Client: The target is a host attachment protein from Bacteroidota.

Target sequence: MRKRVGIWLDFNEANIIELGAGGKKDVKITTVPSGIEHYHPKGGARSKTPYGPMDQMSEKTYLERRKAQEKAYFKKLMEAVKDADDLFIFGPAEAREGLEKAIRANNNFRPRLWGSERVDYITQNQKVAKVRDFFSERNIF

Starting antibody Fv: VH: QVQLVQSGAEVKKPGASVKVSCKASGYTDDFENANWVRQAPGQGLEWIGWINFEEGTTKYNEKFKGRVTMTRDTSISTAYMELSRLRSDDTAVYYCATVVPLDDDDSLYWGQGTLVTVSS VL: DIQMTQSPSSLSASVGDRVTITCKASQNIRYAVAWFQQKPGKAPKALIYSTDYRSSGVPSRFSGSGSGTDFTLTISSLQPEDFATYYCQQGVSTPRTFGQGTKLEIK

The predicted pose of the binder on its target:
Amino acid sequence: MRKRVGIWLDFNEANIIELGAGGKKDVKITTVPSGIEHYHPKGGARSKTPYGPMDQMSEKTYLERRKAQEKAYFKKLMEAVKDADDLFIFGPAEAREGLEKAIRANNNFRPRLWGSERVDYITQNQKVAKVRDFFSERNIF
Amino acid sequence: QVQLVQSGAEVKKPGASVKVSCKASGYTDDFENANWVRQAPGQGLEWIGWINFEEGTTKYNEKFKGRVTMTRDTSISTAYMELSRLRSDDTAVYYCATVVPLDDDDSLYWGQGTLVTVSS
Amino acid sequence: DIQMTQSPSSLSASVGDRVTITCKASQNIRYAVAWFQQKPGKAPKALIYSTDYRSSGVPSRFSGSGSGTDFTLTISSLQPEDFATYYCQQGVSTPRTFGQGTKLEIK
């Protein structure tokens, strides 16, 4: 039985949608939090009085931490789906493109990436439907 | 196991309509899309469209837009393809085909074919 | 529409030969190719789907390969029952489209 998996993701979480042997009725959904810090307030007025470079988180340090967190997130997702046969990824452009690049850089990643599609936020039921439609259209004639 | 049985051969005049049936038997009624494909004498294969068996949604080859209607009856595990305003170049064997995503793998099954002859 | 172009249109080969049939898609179809065998007067039979997955009951001498636009069906040791017409088909977009066919004759 081919293991067909879709991943909807943004930088907050991913939904891993595994299609079952009996079609739509056997859907398994796993949610993977990104672990990415969404810091907004450090740009506020309270940062006006630094007393040394090391006492204040620089934009450079924040961006380096963010980039490391994104890399860890994509690695976690790739590990979670490493046993899939066929993979479809969809979601907002930045997160989806990041995962796509991580997959293409890994010569040992077993699943075959069948598609990568830009989709904004949609409901869980719509995500499941998207994955079913994608694989139904790919494997019939 | 799974068997797709189609309705019998038909002879039609130009301008008429034909409705071909395709019944799934011998297993479960869990097939996803029922595809319709035709083959004119001595020619290759041409996809007409599909109907999603559970949802009833369809996609048609635009070549047949306005002349083809696909329906299904889930209570008897049967798909239908109706082609209207028939022309002599619609003479072909019409096949239904479906994937059954079960047991040993994703197996593709074909009906035996239905010859439709359009002649004046 | 995605055009599928098969090569060759026909060939003759002997029992035991390795036979290769190719199919080229006009656009990237990733892995979405299927291969069918059809004997005269019979419905087509699926051999390979998703590039290299062999359908149930298909002998191991049949294999598929490729990705993107270029795909190959290989019969590693031709048997008498393998004479038939072979079709490739893309499954990535609608309308589904087939190659024009390759007629394989056994010498």
């Amino acid at each position: 039985m081919r293991k067909r998996v879709g991943i909807w993701l943004d930088f907050n979480e991913a939904n891993i949608i595994e299609l079952g042997a009996g079609g739509k009725k056997d859907v398994k959904i796993t949610t993977v939090p990104s672990g990415i810090e969404h810091y907004h307030p450090k740009g506020g007025a309270r940062s006006k009085t630094p007393y040394g470079p090391m006492d204040q988180m620089s934009e450079k340090t924040y961006l380096e931490r963010r980039k490391a967190q994104e890399k860890a997130y994509f690695k976690k997702l790739m590990e979670a789906v490493k046993d899939a046969d066929d993979l479809f990824i969809f979601g907002p452009a930045e997160a989806r493109e990041g995962l796509e690049k991580a997959i293409r850089a890994n010569n040992n990643f077993r699943p075959r990436l069948w598609g990568s599609e830009r989709v904004d936020y949609i409901t869980q039921n719509q995500k499941v439907a998207k994955v079913r439609d994608f694989f139904s259209e790919r494997n019939i004639f | 196991q799974v068997q797709l049985v189609q309705s019998g051969a038909e002879v039609k005049k130009p301008g008429a309509s034909v409705k071909v049936s395709c019944k799934a038997s011998g297993y479960t009624d869990d097939f996803e899309n029922a595809n319709w494909v035709r083959q004119a004498p001595g020619q290759g294969l041409e996809w007409i469209g599909w109907i999603n068996f559970e949802e009833g949604t369809t996609k048609y080859n635009e070549k047949f837009k306005g002349r083809v209607t696909m329906t299904r009856d889930t209570s008897i595990s049967t798909a239908y393809m109706e082609l209207s305003r028939l022309r002599s170049d619609d003479t072909a064997v019409y096949y239904c085909a479906t994937v059954v995503p079960l047991d040993d793998d994703d197996s593709l099954y074909w009906g035996q074919g239905t010859l439709v002859t359009v002649s004046s | 529409d995605i055009q599928m172009t098969q090569s060759p249109s026909s060939l003759s080969a002997s029992v035991g030969d390795r036979v290769t049939i190719t199919c080229k898609a006009s656009q990237n179809i990733r892995y979405a190719v299927a291969w069918f065998q059809q004997k005269p007067g019979k419905a087509p039979k699926a051999l390979i789907y998703s590039t290299d997955y062999r359908s149930s009951g298909v002998p191991s001498r049949f294999s598929g390969s490729g990705s993107g636009t270029d795909f190959t069906l290989t019969i590693s040791s031709l048997q008498p029952e393998d004479f038939a017409t072979y079709y490739c088909q893309q499954g990535v977009s609608t309308p589904r489209t087939f190659g024009q066919g390759t007629k394989l004759e056994i010498k």

Consultant: Every structure and outcome here is a model's prediction, not a laboratory measurement.

Client: The first design is H:K59Y, numbering each chain sequentially, with H: for heavy, L: for light and no prefix for the target. H:Lys59, in CDR-H2, has no stable target contact. Is the predicted effect on affinity positive, negative or null?

Consultant: Null, so the starting design remains the template. H:Tyr59 finds no partner either, although L:Phe36 now packs against Ile140. The position seems too remote for the ring to matter.

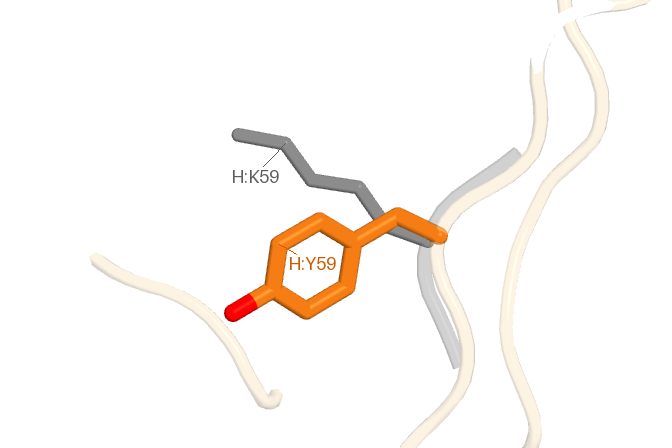
H:K59Y, old binder overlaid on the new pose, with the old side chain gray, the new one orange and no target residue (blue in other close-ups) near enough to draw. Only one of the repeated predictions is pictured each time, with dashes for its possible hydrogen bonds; the discussion ignores those that don't recur across predictions.

Client: In CDR-H3, H:Val99 rests against Ile140. Does H:V99R improve predicted binding, or is it a liability?

Consultant: It improves predicted binding and enters the template. H:Arg99 hydrogen-bonds to the Ser136 backbone and packs against Asn139. Reaching polar groups that valine cannot bond with apparently outweighs having the like-charged Arg4 nearby.

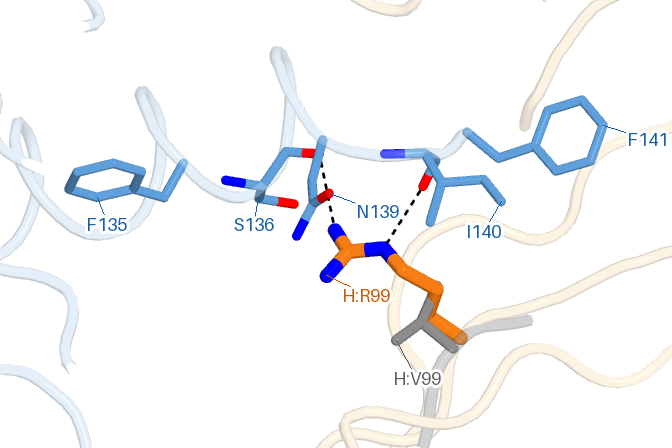
H:V99R with target Phe135, Ser136, Asn139, Ile140 and Phe141.

Client: H:Asn35 in CDR-H1 packs against Phe141, while H:Asp104 in CDR-H3 grazes Met1 and Lys24. How does H:N35R+H:D104R compare with the template in expected affinity?

Consultant: It falls short and is dropped. With no reliable pose, I can only infer that arginine crowds Phe141, or that reversing a charge near Lys24 is unfavorable. Either substitution could be responsible.

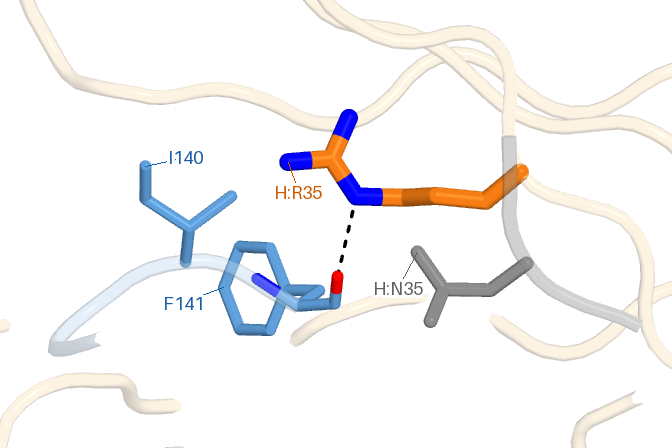
H:N35R with target Ile140 and Phe141.

Client: H:Asp106 in CDR-H3 currently has no lasting contact, and L:Tyr31 in CDR-L1 lies against Arg112 and Trp114. Is the computed effect of H:D106Q+L:Y31I positive, negative or null?

Consultant: Strongly negative, so the template stands. The complex cannot be placed with confidence. Isoleucine may be a poor replacement for a flat ring against arginine and tryptophan, but losing the aspartate's charge could also contribute.

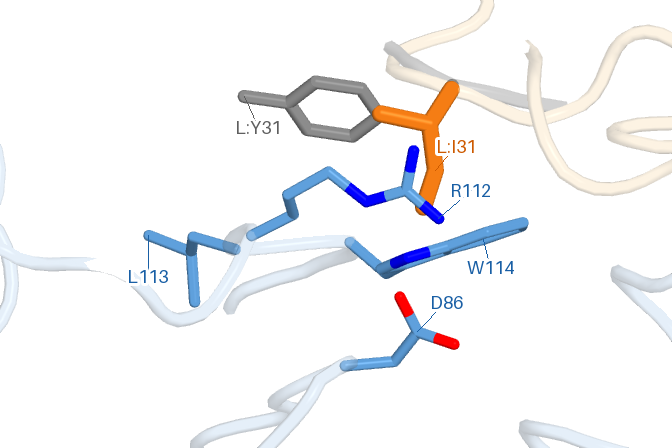
L:Y31I, overlaid on the earlier design's pose, with target Asp86, Arg112, Leu113 and Trp114.

Client: L:Arg96 in CDR-L3 hydrogen-bonds to the Glu137 backbone. Does L:R96Y help modelled binding or hurt it?

Consultant: It's a severe liability in the model and is discarded. No trustworthy pose emerges. Tyrosine lacks arginine's charge and flexible reach, which probably suit the backbone oxygens at the target's C-terminal end.

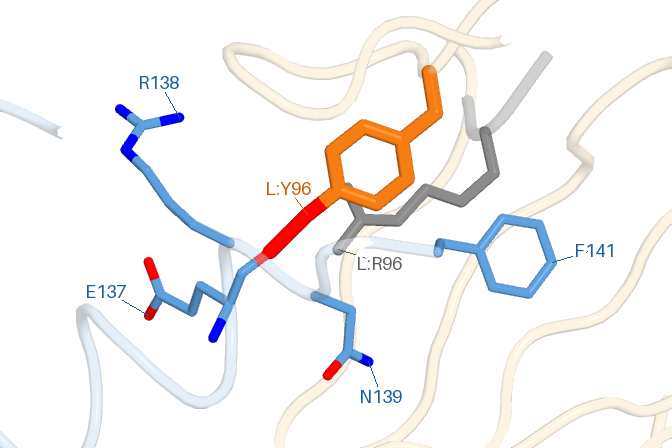
L:R96Y with target Glu137, Arg138, Asn139 and Phe141.

Client: H:Glu54 in CDR-H2 makes no consistent contact. Where does H:E54D stand against the template in predicted affinity?

Consultant: It matches closely, and the glutamate stays. H:Asp54 is equally unengaged, though L:Arg96 adds a hydrogen bond to the Phe141 backbone. Shortening an idle side chain while keeping its charge seems to matter little.

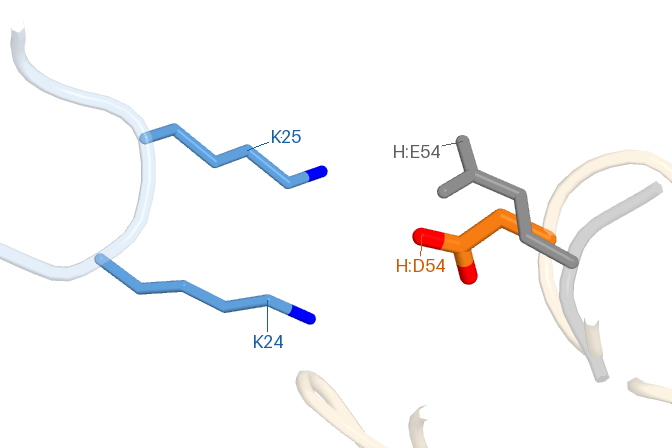
H:E54D with target Lys24 and Lys25.

Client: In CDR-L3, L:Gly91 just brushes Glu137, Arg138 and Asn139, and L:Thr94 has no regular partner. Is L:G91A+L:T94F predicted to be positive, negative or null for affinity?

Consultant: Positive, and both join the template. L:Ala91 packs against Arg138, while L:Phe94 has no steady contact. L:Gln89 now packs against Phe141, and L:Arg96 bonds to that residue's backbone. The methyl may fill a gap or steady the loop, but the pair shares the credit.

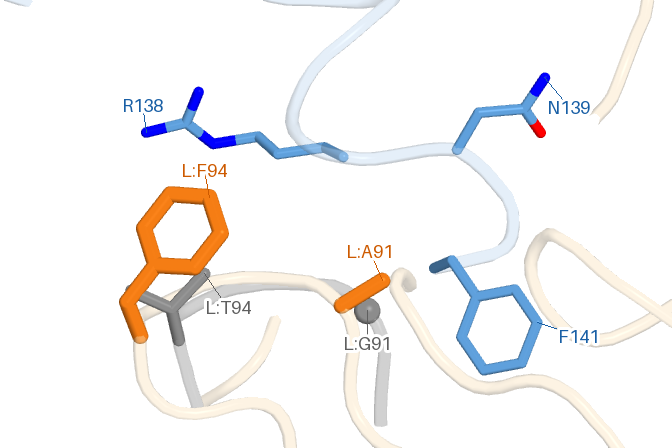
L:G91A+L:T94F with target Arg138, Asn139 and Phe141.

Client: L:Ala32 in CDR-L1 sits against Trp114, and L:Thr51 in CDR-L2 skims Arg112. Is L:A32L+L:T51Q expected to improve binding, or is it a liability?

Consultant: It's a major predicted liability, so neither is kept. The pose is too uncertain to read contacts from. Leucine may not fit beside Trp114, though this design cannot separate its effect from the glutamine's.

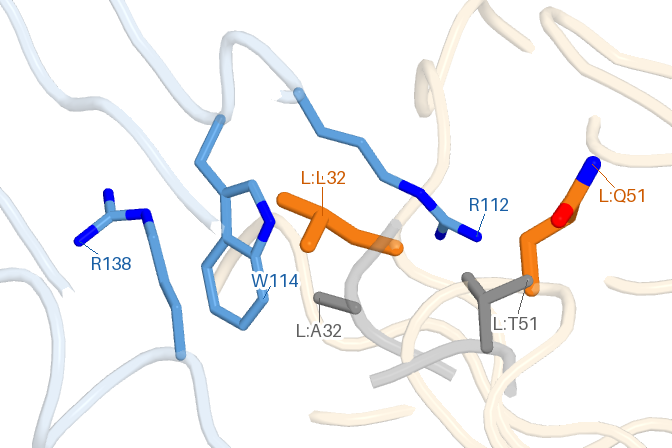
L:A32L+L:T51Q with target Arg112, Trp114 and Arg138.

Client: H:Asn35 still packs against Phe141. How does H:N35I compare with the template in computed affinity?

Consultant: It falls short, so asparagine stays. H:Ile35 also touches Phe141, but H:Leu108 and L:Phe36 lose Ile140, and H:Asp30 loses a salt bridge with Lys25. A bulkier residue may shift how the target's tail sits, which would also fit the earlier design with arginine here.

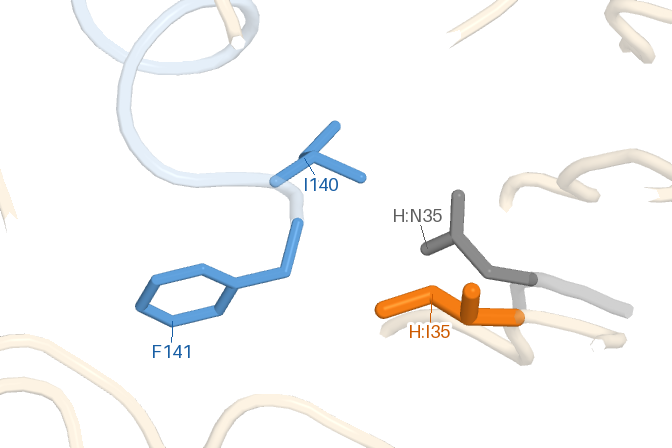
H:N35I with target Ile140 and Phe141.

Client: H:Trp50 in CDR-H2 leans on Glu137. Is the predicted effect of H:W50K positive, negative or null?

Consultant: Positive, and it is carried forward. H:Lys50 has no persistent contact. H:Asp106 gains packing with Asn139, while the contacts of H:Asp30 with Lys25 and L:Phe36 with Phe141 disappear. These changes don't clearly explain the gain. Less bulk or a positive charge near Glu137 might help, but the lysine forms no stable salt bridge.

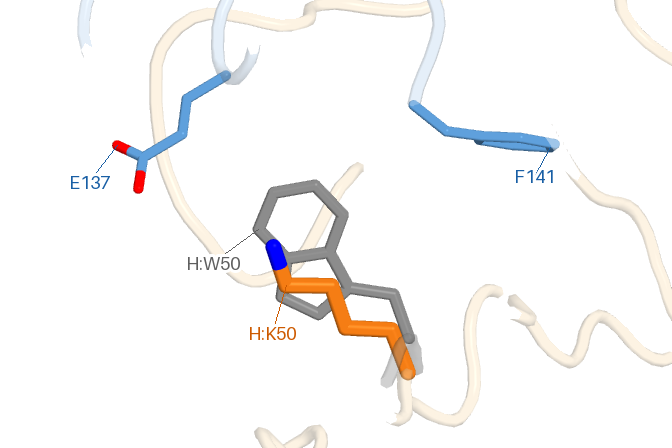
H:W50K with target Glu137 and Phe141.

Client: H:Pro101 in CDR-H3 has no settled contact. Does H:P101H improve modelled binding or impair it?

Consultant: Neither; it's neutral in the model and is not adopted. H:His101 only grazes Gly22 and Lys24. H:Arg99 loses a hydrogen bond to Ser136, L:Tyr49 loses Asn139 and L:Ala91 loses Arg138, so those particular contacts seem to come and go at little cost.

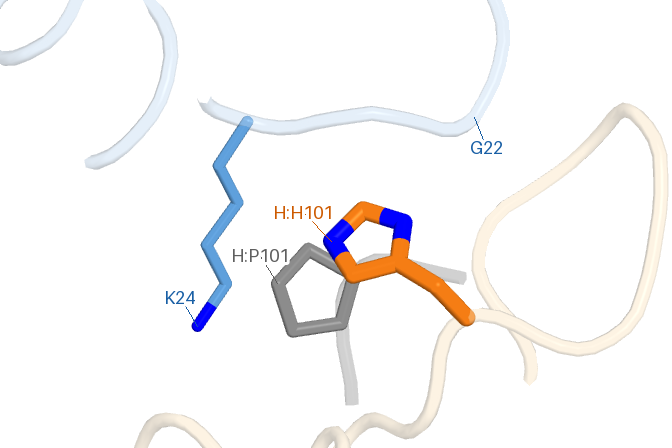
H:P101H with target Gly22 and Lys24.

Client: L:Ala32 now only lightly touches Trp114 and Arg138. How does L:A32I compare with the template in expected affinity?

Consultant: It falls far short, and alanine stays. L:Ile32 packs against both, and L:Arg30 gains Gly115. However, L:Tyr31 loses Trp114, L:Arg30 loses its bond to the Leu113 backbone, and H:Arg99 loses one to Ser136. The extra bulk probably pries CDR-L1 from its usual partners, consistent with the leucine design.

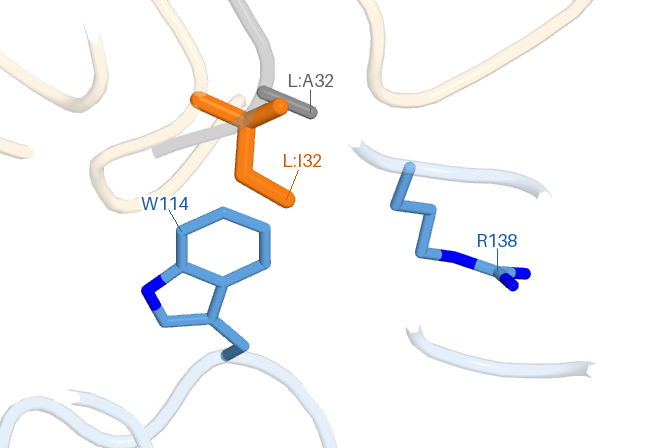
L:A32I with target Trp114 and Arg138.

Client: H:Thr57 in CDR-H2 holds no steady contact. Is the computed effect of H:T57K on affinity positive, negative or null?

Consultant: Null, leaving the template unchanged. H:Lys57 also stays clear of the target, presumably too far away for its charge to count. H:Asp106 and L:Tyr49 stop packing against Asn139, and L:Ala91 against Arg138, with no evident penalty.

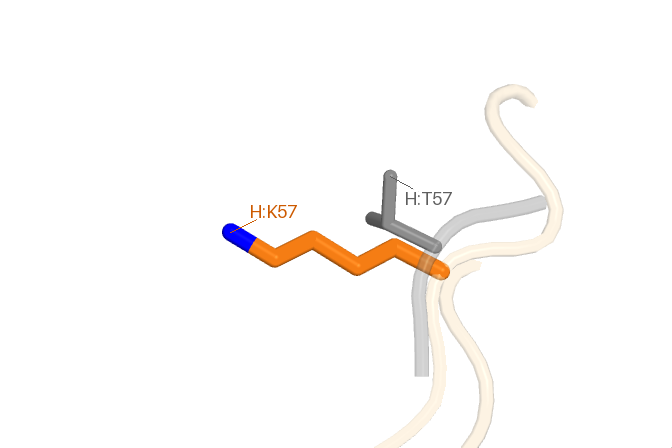
H:T57K, with no target residue near enough to draw.

Client: L:Ser93 in CDR-L3 has no consistent target partner. Is L:S93N a predicted improvement or a liability?

Consultant: Neither, so serine stays. L:Asn93 is no more involved, and exchanging small polar residues away from the target probably leaves the interface as it was.

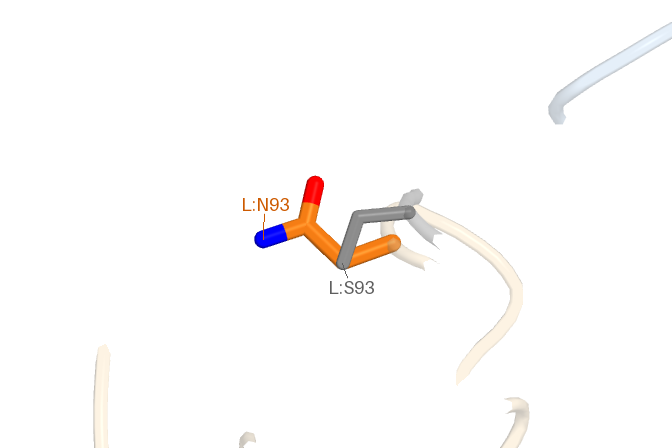
L:S93N, with no target residue near enough to draw.

Client: H:Glu54 still lacks a stable contact. How does H:E54D compare with the current template in predicted affinity?

Consultant: It matches closely again and is not kept. H:Asp54 finds no partner, and H:Asp106 loses its packing with Asn139. Either acid seems acceptable in both backgrounds.

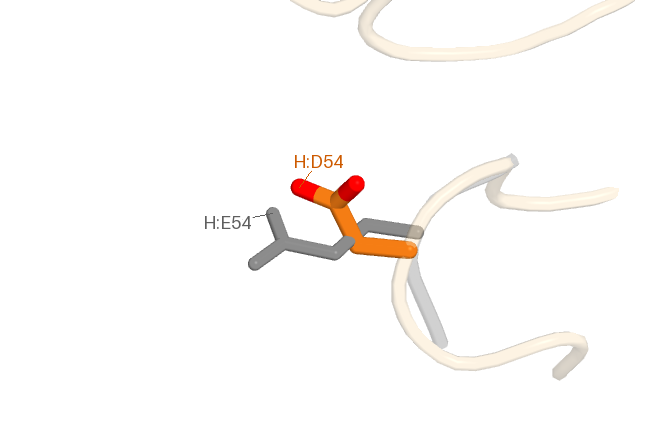
H:E54D, with no target residue near enough to draw.

Client: L:Arg30 in CDR-L1 forms a salt bridge with Glu100, bonds to the Leu113 backbone and packs against Trp114. L:Arg96 bonds to the backbones of Glu137 and Phe141 and packs against the latter. Is the modelled effect of L:R30L+L:R96W positive, negative or null?

Consultant: Strongly negative, so both arginines stay. L:Leu30 still packs against Trp114 and L:Trp96 against Phe141, but the polar bonds at both positions vanish. H:Arg99 also loses a bond to Ser136 and H:Asp106 loses Asn139, although L:Ser50 gains Arg2. Packing alone apparently cannot replace those bonds. That agrees with L:R96Y, but the cost of L:R30L by itself is unknown.

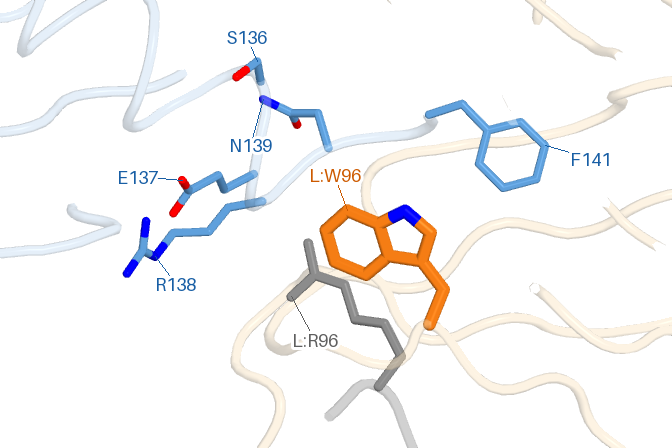
L:R96W with target Ser136, Glu137, Arg138, Asn139 and Phe141.

Client: Which design is best overall?

Consultant: The one carrying H:W50K+H:V99R+L:G91A+L:T94F. It is predicted to bind far better than the start, with moderate confidence in the modelled interface.

Final sequence: VH: QVQLVQSGAEVKKPGASVKVSCKASGYTDDFENANWVRQAPGQGLEWIGKINFEEGTTKYNEKFKGRVTMTRDTSISTAYMELSRLRSDDTAVYYCATRVPLDDDDSLYWGQGTLVTVSS VL: DIQMTQSPSSLSASVGDRVTITCKASQNIRYAVAWFQQKPGKAPKALIYSTDYRSSGVPSRFSGSGSGTDFTLTISSLQPEDFATYYCQQAVSFPRTFGQGTKLEIK

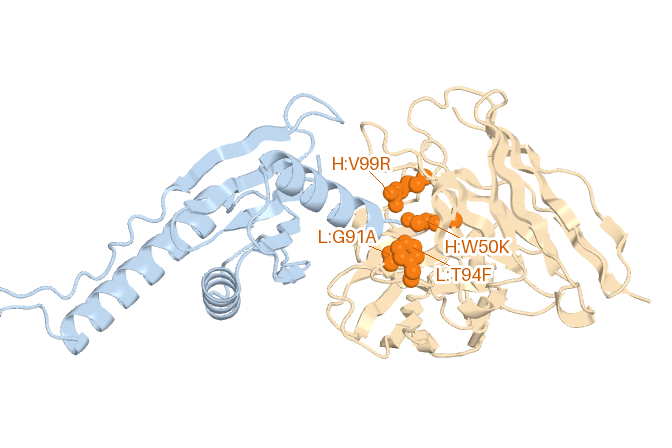
The whole final complex, with the target pale blue, the binder pale orange and side chains that differ from the start as orange spheres.

Client: What does this target want from a binder?

Consultant: The predictions favor a snug pocket between the two chains for the target's last residues, Ile140 and Phe141. Around Phe141 are H:Asn35, H:Val37, H:Trp47, H:Ala97, H:Leu108, H:Trp110, L:Gln89 and L:Phe98, while H:Leu108, L:Phe36 and L:Tyr49 hold Ile140. At the edge of this largely hydrophobic pocket, they favor long hydrogen-bond donors, H:Arg99 and L:Arg96, to grip the tail's backbone. Lysine is preferred to tryptophan at H:50, and L:Ala91 with L:Phe94 is favored as a pair.

A second patch runs from Arg112 to Trp114. There the model places L:Arg30, which also reaches Glu100, the aromatic L:Tyr31 and the small L:Ser50, with small L:Ala32 alongside. Acids meet the target's basic residues: L:Asp52 with Arg112, H:Asp106 with Arg2 and H:Asp30 with Lys24. Most of these have no design that isolates their worth.

The predictions argue against added bulk at L:32 or H:35 and against aromatic replacements for L:Arg96, and they show little to gain from the substitutions tried at H:54, H:57, H:59, H:101 and L:93.